# Fitting a minibinder to a Paenibacillus acetyltransferase

How does a small helical protein grip a surface that is oily and charged at once? That was the problem posed by this site on a GNAT family N-acetyltransferase from Paenibacillus, where tryptophans and tyrosines lay among arginines, lysines and glutamates, many of them on loops.

Here is the target, possibly one domain of the full protein: MALQFTTLAEWDSEAWRAVEPIFDEAFPPSGRKTSRMIRKIVDTDAGWLHIGAEDGEAVAMAVTGKLPELRSLLIDYVAVRSAARSRGIGRRMAEFLAEEARRLGFDGLVIEIEAEETPSNESRERFWTSLGFRRTEYVHRYRWVPETYRALYMELGGKGAAALPHDGEALFRGITGFHGKIWRD

And here is the 70-residue starting binder: DDEFYARRIAEFFRGLKEAGIEIDSLSELDRSGLEAFARAGVSEEEAREFFDSLDDDDLTSLEKLRRRLQ

Predicted starting complex, target first:
């Protein structure tokens, strides 16, 4: 099976049409960034759209955002087509994103996950930590929702790269700065 | 009062979902939100002050709220 991952250099409507059903399946449209917001991320060079394809057919997608003050890349969304799940494609996408972030000169990867200790959330955390992400202690509380969040990070740098802050508060300032930027534009 | 605004925002997003309307920028939120808040009995002045006060953390919170209302 020829599984290939690609980072789109610019917006490609045909590519978006291929991955949008995968995105919608994993993240209901009324509960995630709109297609126009995703395009804005790409068009303003605020981040990237990534595609996983198996034998030329889209099976996975990801959206990333730049965190410039942290010289890091935020993983905003990762989705795998439901018929293609449980075949390690999500893990391979995450590995690809780490290699892309290194190639593009970033010092780290960042993700936010729900902090409540439920089986589902713990499974999600284990997925990321098994890839080399580290847990931060800071628990962030957003204003209008009861669930809390924690940042996970992975250092990508070789010699000379700045260390990522271990301070989850600093990671969340970057995370919220990205999301706020996309709303404001 | 945060609880008051949380209820108003939640009602707003539920209404948008029911109408099949997507809001994807602060300027659209400001414009459409004023109308939705008016339907919920919130004065234009109060609604405008609310939307004008939102910082990055607040805007991210709107995203989490939208996701939660699924």
């Amino acid at each position: 099976m020829a599984l290939q991952f690609t980072t789109l250099a610019e917006w490609d409507s045909e590519a978006w049409r291929a991955v949008e059903p995968i995105f919608d399946e994993a993240f209901p449209p009324s509960g995630r960034k709109t297609s126009r917001m995703i395009r804005k991320i790409v068009d303003t060079d605020a981040g990237w759209l990534h595609i996983g394809a198996e034998d030329g057919e889209a099976v996975a997608m990801a959206v990333t955002g730049k965190l410039p003050e942290l010289r890091s890349l935020l993983i905003d969304y990762v989705a795998v087509r439901s018929a293609a799940r449980s075949r390690g494609i999500g893990r391979r996408m995450a590995e690809f994103l780490a290699e892309e972030a290194r190639r593009l000169g970033f010092d780290g990867l960042v993700i936010e996950i729900e902090a409540e200790e439920t089986p589902s959330n713990e499974s999600r955390e284990r997925f990321w930590t098994s890839l080399g992400f580290r847990r931060t202690e800071y628990v962030h509380r957003y204003r209008w929702v009861p669930e809390t969040y924690r940042a996970l990070y992975m250092e990508l740098g070789g010699k000379g790269a700045a260390a990522l802050p271990h301070d989850g508060e600093a990671l969340f300032r970057g995370i919220t700065g990205f999301h706020g930027k996309i709303w404001r534009d | 009062d945060d609880e008051f605004y949380a209820r108003r925002i939640a009602e707003f997003f539920r209404g948008l979902k029911e109408a099949g309307i997507e809001i994807d920028s602060l300027s659209e939120l400001d414009r459409s939100g004023l109308e939705a808040f008016a339907r919920a009995g919130v004065s234009e002045e109060e609604a405008r002050e609310f939307f004008d006060s939102l910082d990055d953390d607040d805007l991210t919170s709107l995203e989490k709220l939208r996701r939660r209302l699924q």

Every structure was predicted, and every verdict on binding was computed from those structures, with nothing measured.

In the starting model, the binder's fourth helix made most of the contacts, running past the target's Tyr142, Trp144 and Trp183. Each trial mutated the template, meaning the best design up to that point, and was compared with it.

## 1. Position 16

Changing leucine 16 to alanine had a positive predicted effect, and the variant became the template. Neither side chain, here in the binder's first helix, made steady contact with the target, so the contacts offered no explanation. Alanine favors helices and takes up little room, which may have suited the binder's own fold.

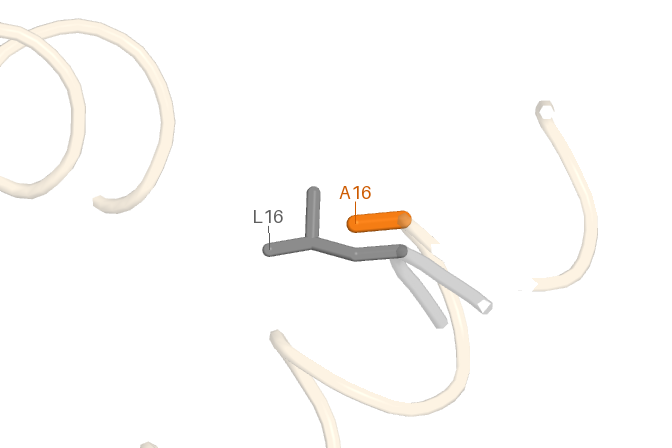
Leucine 16 to alanine, with the old side chain gray and the new one orange; target residues, blue in these close-ups, are too distant to appear. Dashes in these pictures mark polar contacts in a single prediction; the description keeps to bonds found in a majority of the models.

## 2. Position 63

Glutamate 63 to leucine ranked lower. From the fourth helix, the glutamate had formed a salt bridge with the target's Lys33 and a hydrogen bond to Trp183. Leucine rested against both residues and His179, and it removed a negative charge near the target's Asp76, but it could make neither polar bond. Those bonds were apparently worth more than the oily contact.

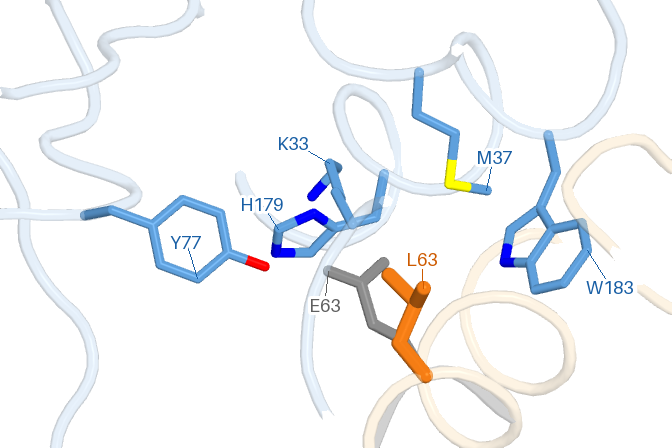
Glutamate 63 to leucine, near the target's Lys33, His179 and Trp183.

## 3. Position 66

Arginine 66 to asparagine was predicted to be harmful. The long arginine had stretched from the fourth helix across the target's Ser30, Gly31 and Trp183, whereas asparagine only grazed Ser30. The binder's Gln70 also lost touch with the target's Pro28. Asparagine probably lacked the reach to cover this patch.

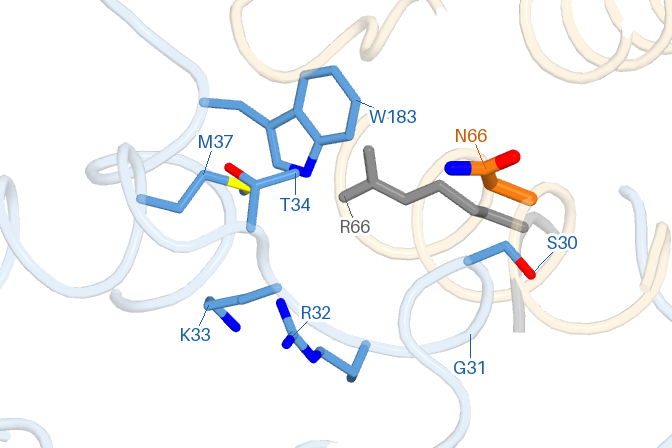
Arginine 66 to asparagine, beside target residues Ser30 through Thr34 and Trp183.

## 4. Position 58

The predicted effect of aspartate 58 to serine was negative. Serine, early in the fourth helix, still touched the target's Arg143 and Trp144, but a neutral hydrogen bond to Arg143 replaced the salt bridge. Nearby, the binder's Ser61 lost its hydrogen bond to the backbone of Trp144. The likely lesson was that this arginine preferred a charged partner.

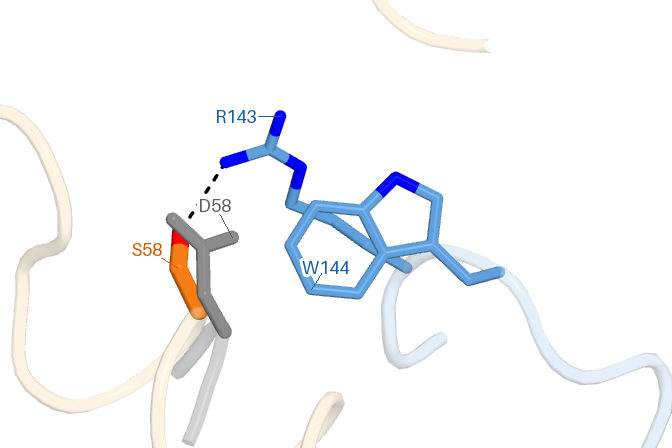
Aspartate 58 to serine, with the target's Arg143 and Trp144.

## 5. Positions 54 and 66

Together, leucine 54 to valine and arginine 66 to phenylalanine were predicted to destabilize the complex greatly. In the loop before the binder's fourth helix, valine kept a backbone hydrogen bond to the target's Arg184 but no longer reached Trp144. Phenylalanine stayed against the target's Trp183 while giving up Ser30 and Gly31. Each mutation shed contacts, and the penalty could not be divided between them.

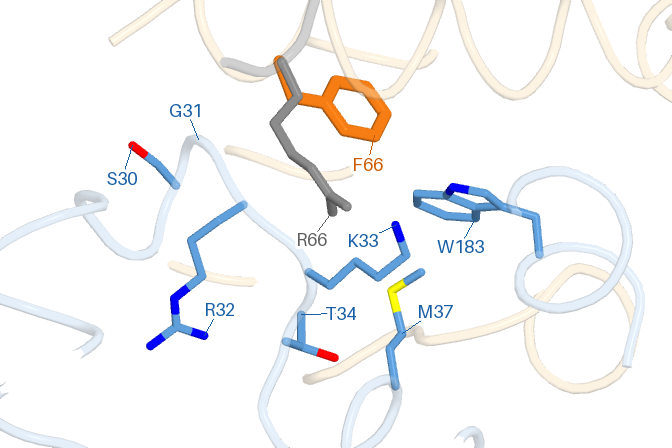
Arginine 66 to phenylalanine, near the target's Ser30, Gly31 and Trp183.

## 6. Positions 24 and 68

Aspartate 24 to arginine, paired with arginine 68 to glutamine, ranked far lower. The aspartate, on a binder loop, had touched the target's Thr34 and Met37 and formed a salt bridge with Arg36. Arginine lost those interactions and set a positive charge beside Arg36. In the fourth helix, glutamine reduced a salt bridge with the target's Glu147 to a hydrogen bond and left Pro146. Poorer charge matching was plausible at either position.

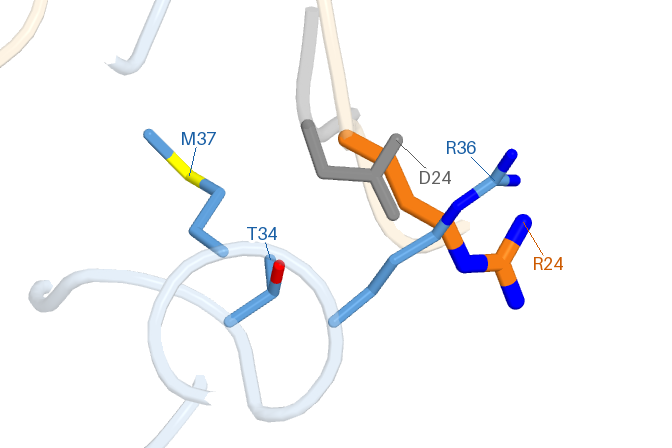
Aspartate 24 to arginine, facing the target's Thr34, Arg36 and Met37.

## 7. Positions 8 and 9

Arginine 8 to glutamine with isoleucine 9 to leucine was predicted to be advantageous, and both mutations entered the template. In the binder's first helix, position 8 had no lasting target contact before or after, while leucine lay against the target's Trp144 as isoleucine had. Farther away, the binder's Glu22 gained a salt bridge with Arg36, and its Glu63 a hydrogen bond to His179. The binder may have settled a little differently, though neither mutation could claim the credit alone.

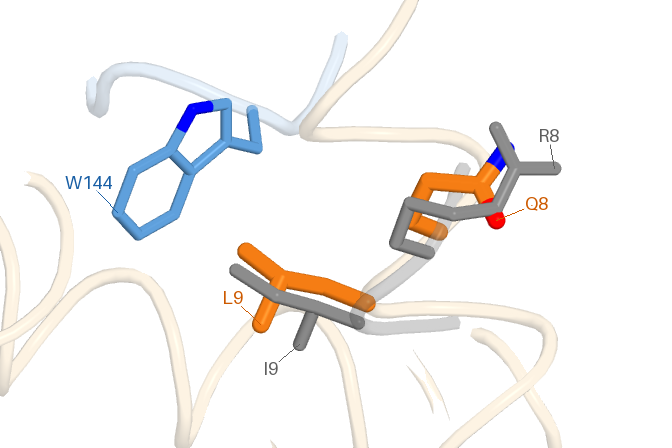
Isoleucine 9 to leucine and arginine 8 to glutamine, with the target's Trp144.

## 8. Position 12

Phenylalanine 12 to leucine ranked higher and was carried into the template. This first-helix position had no consistent contact with the target in either form. Yet the binder's Glu63 now leaned on the target's His179, and its Arg66 on Gly31. Perhaps the smaller side chain let the binder's helices sit together more comfortably, helping the interface indirectly.

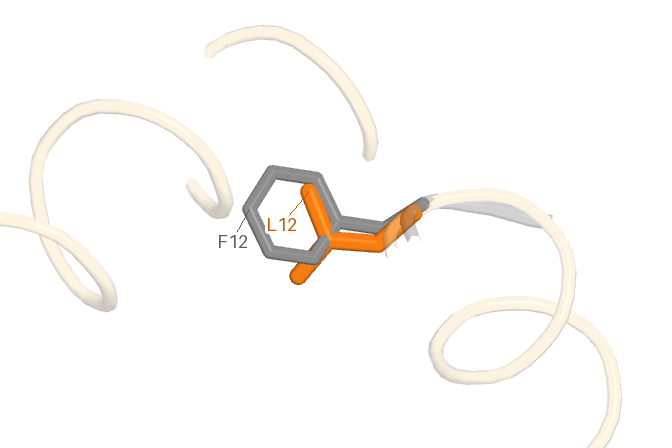
Phenylalanine 12 to leucine, with no target residue near enough to be drawn.

## 9. Position 9

Leucine 9 to tryptophan was predicted to be tolerated, with no real gain, so leucine stayed. Both side chains met the target's Trp144, and the binder's Asp2 picked up a contact with it too. There seemed to be room for a large ring, but no reward for one.

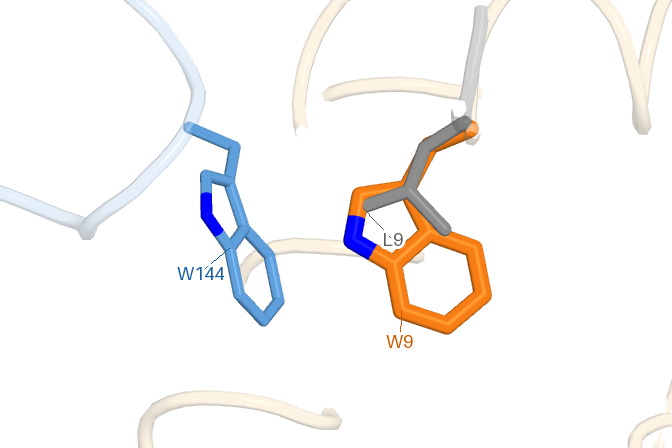
Leucine 9 to tryptophan, next to the target's Trp144.

## 10. Position 60

Threonine 60 to valine was predicted to be damaging. These side chains are nearly the same shape, and both nestled against the target's Tyr142, Thr176 and His179. The losses appeared among neighbors in the binder's fourth helix: Ser61 gave up its contact with Tyr142 and its hydrogen bond to the Trp144 backbone, and Glu63 its bond to His179. Replacing a hydroxyl with a methyl may have unsettled this polar neighborhood.

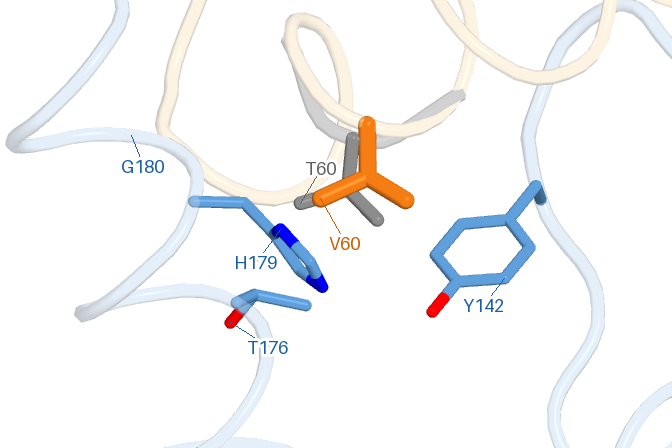
Threonine 60 to valine, among the target's Tyr142, Thr176, His179 and Gly180.

## 11. Positions 29 and 50

Combining leucine 29 to phenylalanine with phenylalanine 50 to tryptophan had a strongly negative predicted effect. Leucine, in the binder's second helix, had just brushed the target's Trp183, and phenylalanine made no steady contact. Position 50, in the third helix, still met the target's Trp144. But the binder shifted, pulling its Ala6 and Leu9 off Trp144 and breaking the salt bridge from its Asp2 to Arg143. Added bulk at either position could have distorted the fold.

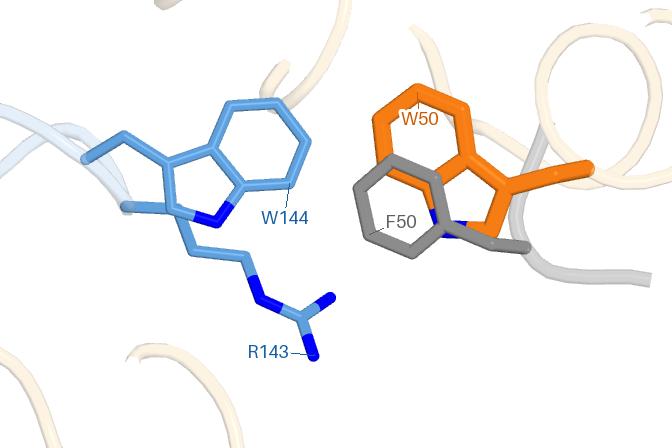
Phenylalanine 50 to tryptophan, beside the target's Arg143 and Trp144.

## 12. Position 63

Glutamate 63 to aspartate was predicted to be harmless, ranking about level with the template, which was kept. The shorter acid let go of the target's His179 but preserved the salt bridge with Lys33 and the hydrogen bond to Trp183. Set beside the earlier leucine, this suggested that the carboxylate mattered more than the length of the side chain.

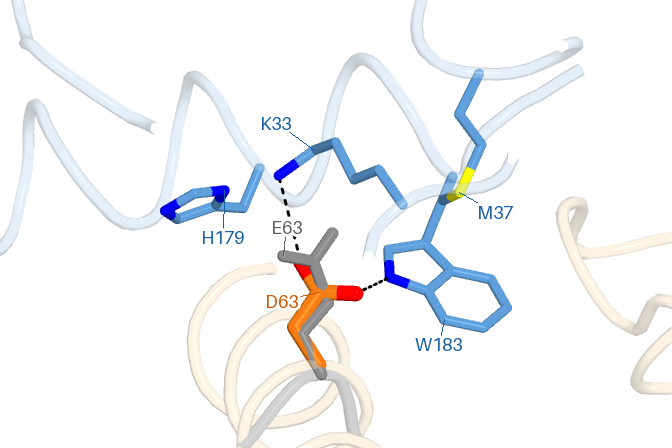
Glutamate 63 to aspartate, with the target's Lys33, His179 and Trp183.

## 13. Positions 9 and 55

Leucine 9 to methionine plus aspartate 55 to serine ranked far lower, and the binder could not be placed reliably on the target. In the template, Leu9 had touched the target's Trp144, while Asp55, just before the fourth helix, had only skimmed Arg184. Such modest contacts did not explain so large a drop, and the responsible mutation remained unknown.

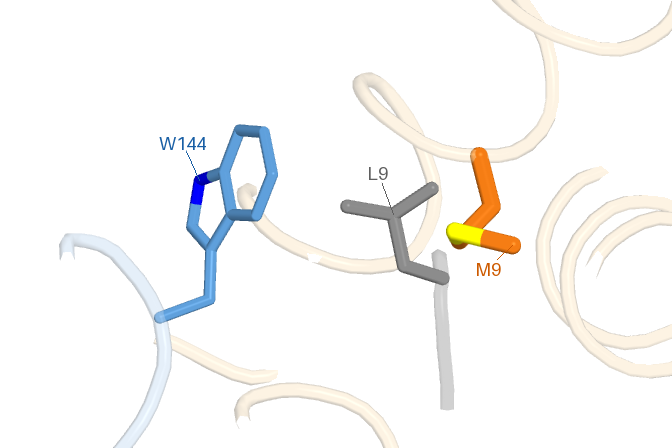
Leucine 9 to methionine near the target's Trp144, with the variant laid onto the template's pose.

## 14. Position 54

Leucine 54 to methionine made little predicted difference and was not adopted. Methionine maintained this loop's contact with the target's Trp144. Around that ring, the binder's Tyr5 gained contact while its Asp58 and Leu62 lost it. A flexible, oily side chain of sufficient length appeared to be a fair substitute.

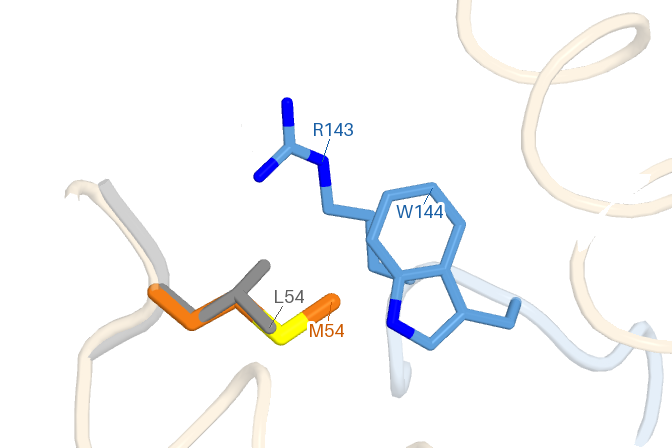
Leucine 54 to methionine, alongside the target's Arg143 and Trp144.

## 15. Position 29

Leucine 29 to tyrosine was predicted to be very damaging. The faint contact with the target's Trp183 vanished, and the interface rearranged. The binder's Leu26 now met Trp144 and its Tyr5 met Trp183, while its Ala6 and Leu9 left Trp144 and its Asp2 lost the salt bridge with Arg143. Here a single mutation sufficed, suggesting that an aromatic ring at this point in the second helix was incompatible with the original fit.

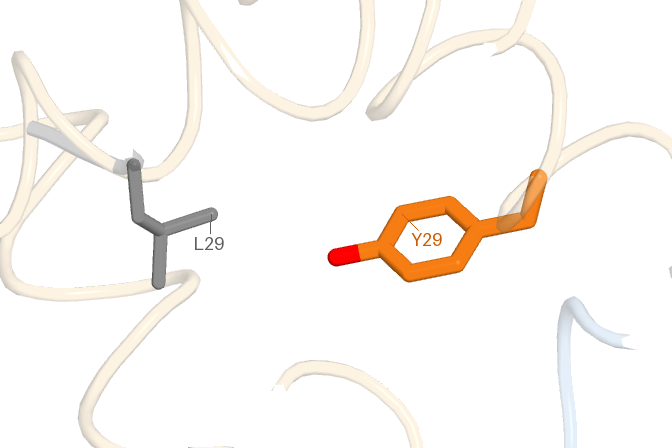
Leucine 29 to tyrosine, with the old binder laid onto the new pose and no target residue close enough to show.

## 16. Positions 9 and 29

With leucine 9 to isoleucine and leucine 29 to phenylalanine, the predicted effect was severely negative. The template's leucines had touched the target's Trp144 and, lightly, Trp183, but this variant had no trustworthy placement to compare. Isoleucine 9 had been compatible with the starting interface, so suspicion fell on the ring at 29, although phenylalanine was never tested alone.

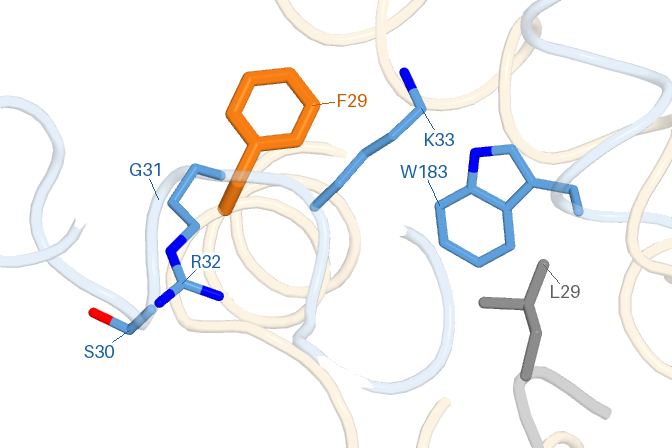
Leucine 29 to phenylalanine near target residues Ser30 through Lys33 and Trp183, with the variant laid onto the template's pose.

## 17. Positions 2 and 68

Aspartate 2 to methionine and arginine 68 to phenylalanine were together predicted to destabilize the complex. Methionine, at the start of the first helix, still touched the target's Arg143 but could not pair with its charge. Phenylalanine kept the target's Pro146 while losing Val145 and the salt bridge with Glu147. Oily contact seemed a poor exchange for charge pairing, though the separate costs were unknown.

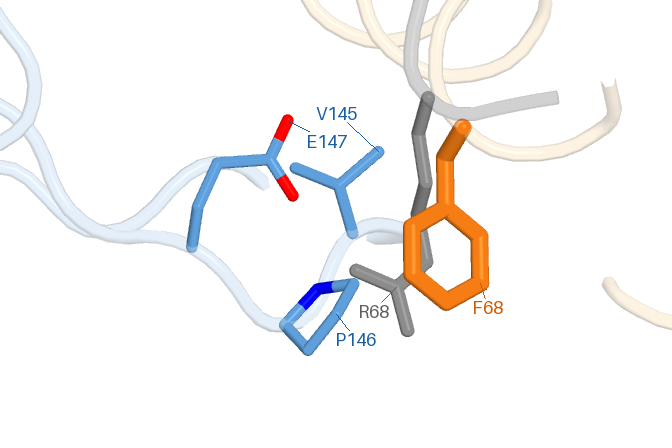
Arginine 68 to phenylalanine, by the target's Val145, Pro146 and Glu147.

## 18. Position 65

Leucine 65 to glutamate ranked far lower, leaving the binder's position on the target uncertain. The leucine had rested against the target's Val145 from the fourth helix. A carboxylate is costly to shield from water and would find no partner in a valine, which offered a likely reason.

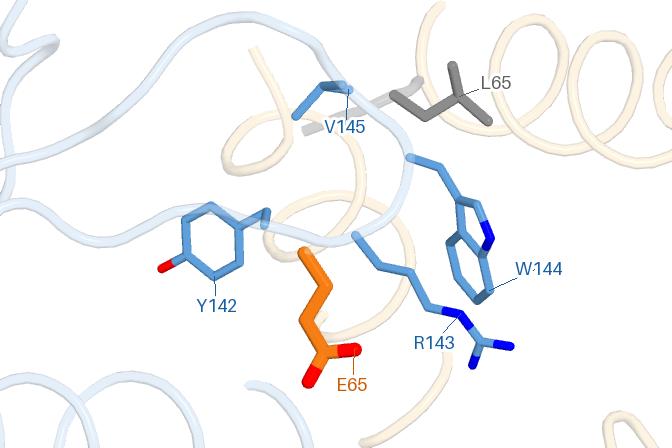
Leucine 65 to glutamate near target residues Tyr142 through Val145, with the variant laid onto the template's pose.

## What this target wants from a binder

The best design was the template from trial 8: DDEFYARQLAELFRGAKEAGIEIDSLSELDRSGLEAFARAGVSEEEAREFFDSLDDDDLTSLEKLRRRLQ

It carried arginine 8 to glutamine, isoleucine 9 to leucine, phenylalanine 12 to leucine and leucine 16 to alanine. It ranked far higher than the start, with a confidently predicted interface. All these mutations lay in the first helix, and only position 9 touched the target steadily.

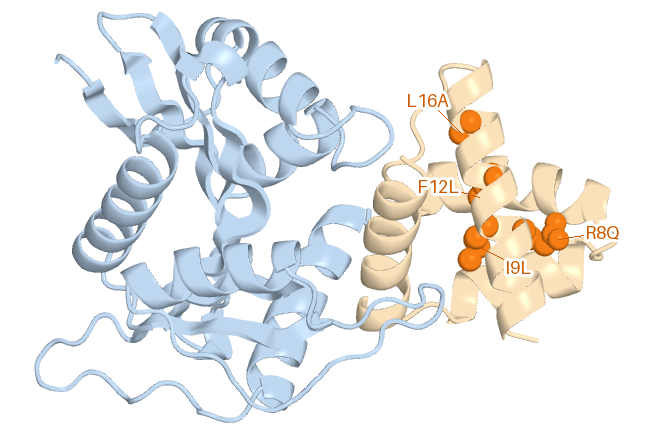
The final complex, with the target pale blue, the binder pale orange and side chains that differ from the start as orange spheres.

The predictions favored a nonpolar center, with binder positions 6, 9, 50, 54 and 62 around the target's Trp144, Leu59 against Trp183 and Leu65 against Val145. Tryptophan at 9 and methionine at 54 were tolerated without benefit. Away from the interface, smaller side chains were favored at 12 and 16.

Around that center, the predictions favored matched charges: aspartate at binder position 58 for the target's Arg143, and either acid at 63 for Lys33 and Trp183. Paired mutations gave less direct support to the binder's Asp2 for Arg143, Asp24 for Arg36 and Arg68 for Glu147. The binder's Asp56, Lys64 and Arg67 also formed modelled salt bridges, but went untested. Threonine was preferred to valine at 60, and a long arginine to asparagine at 66.

The changes to avoid, by these predictions, were an aromatic ring at binder position 29, an acid at 65, and the replacement of well-paired charges with neutral side chains.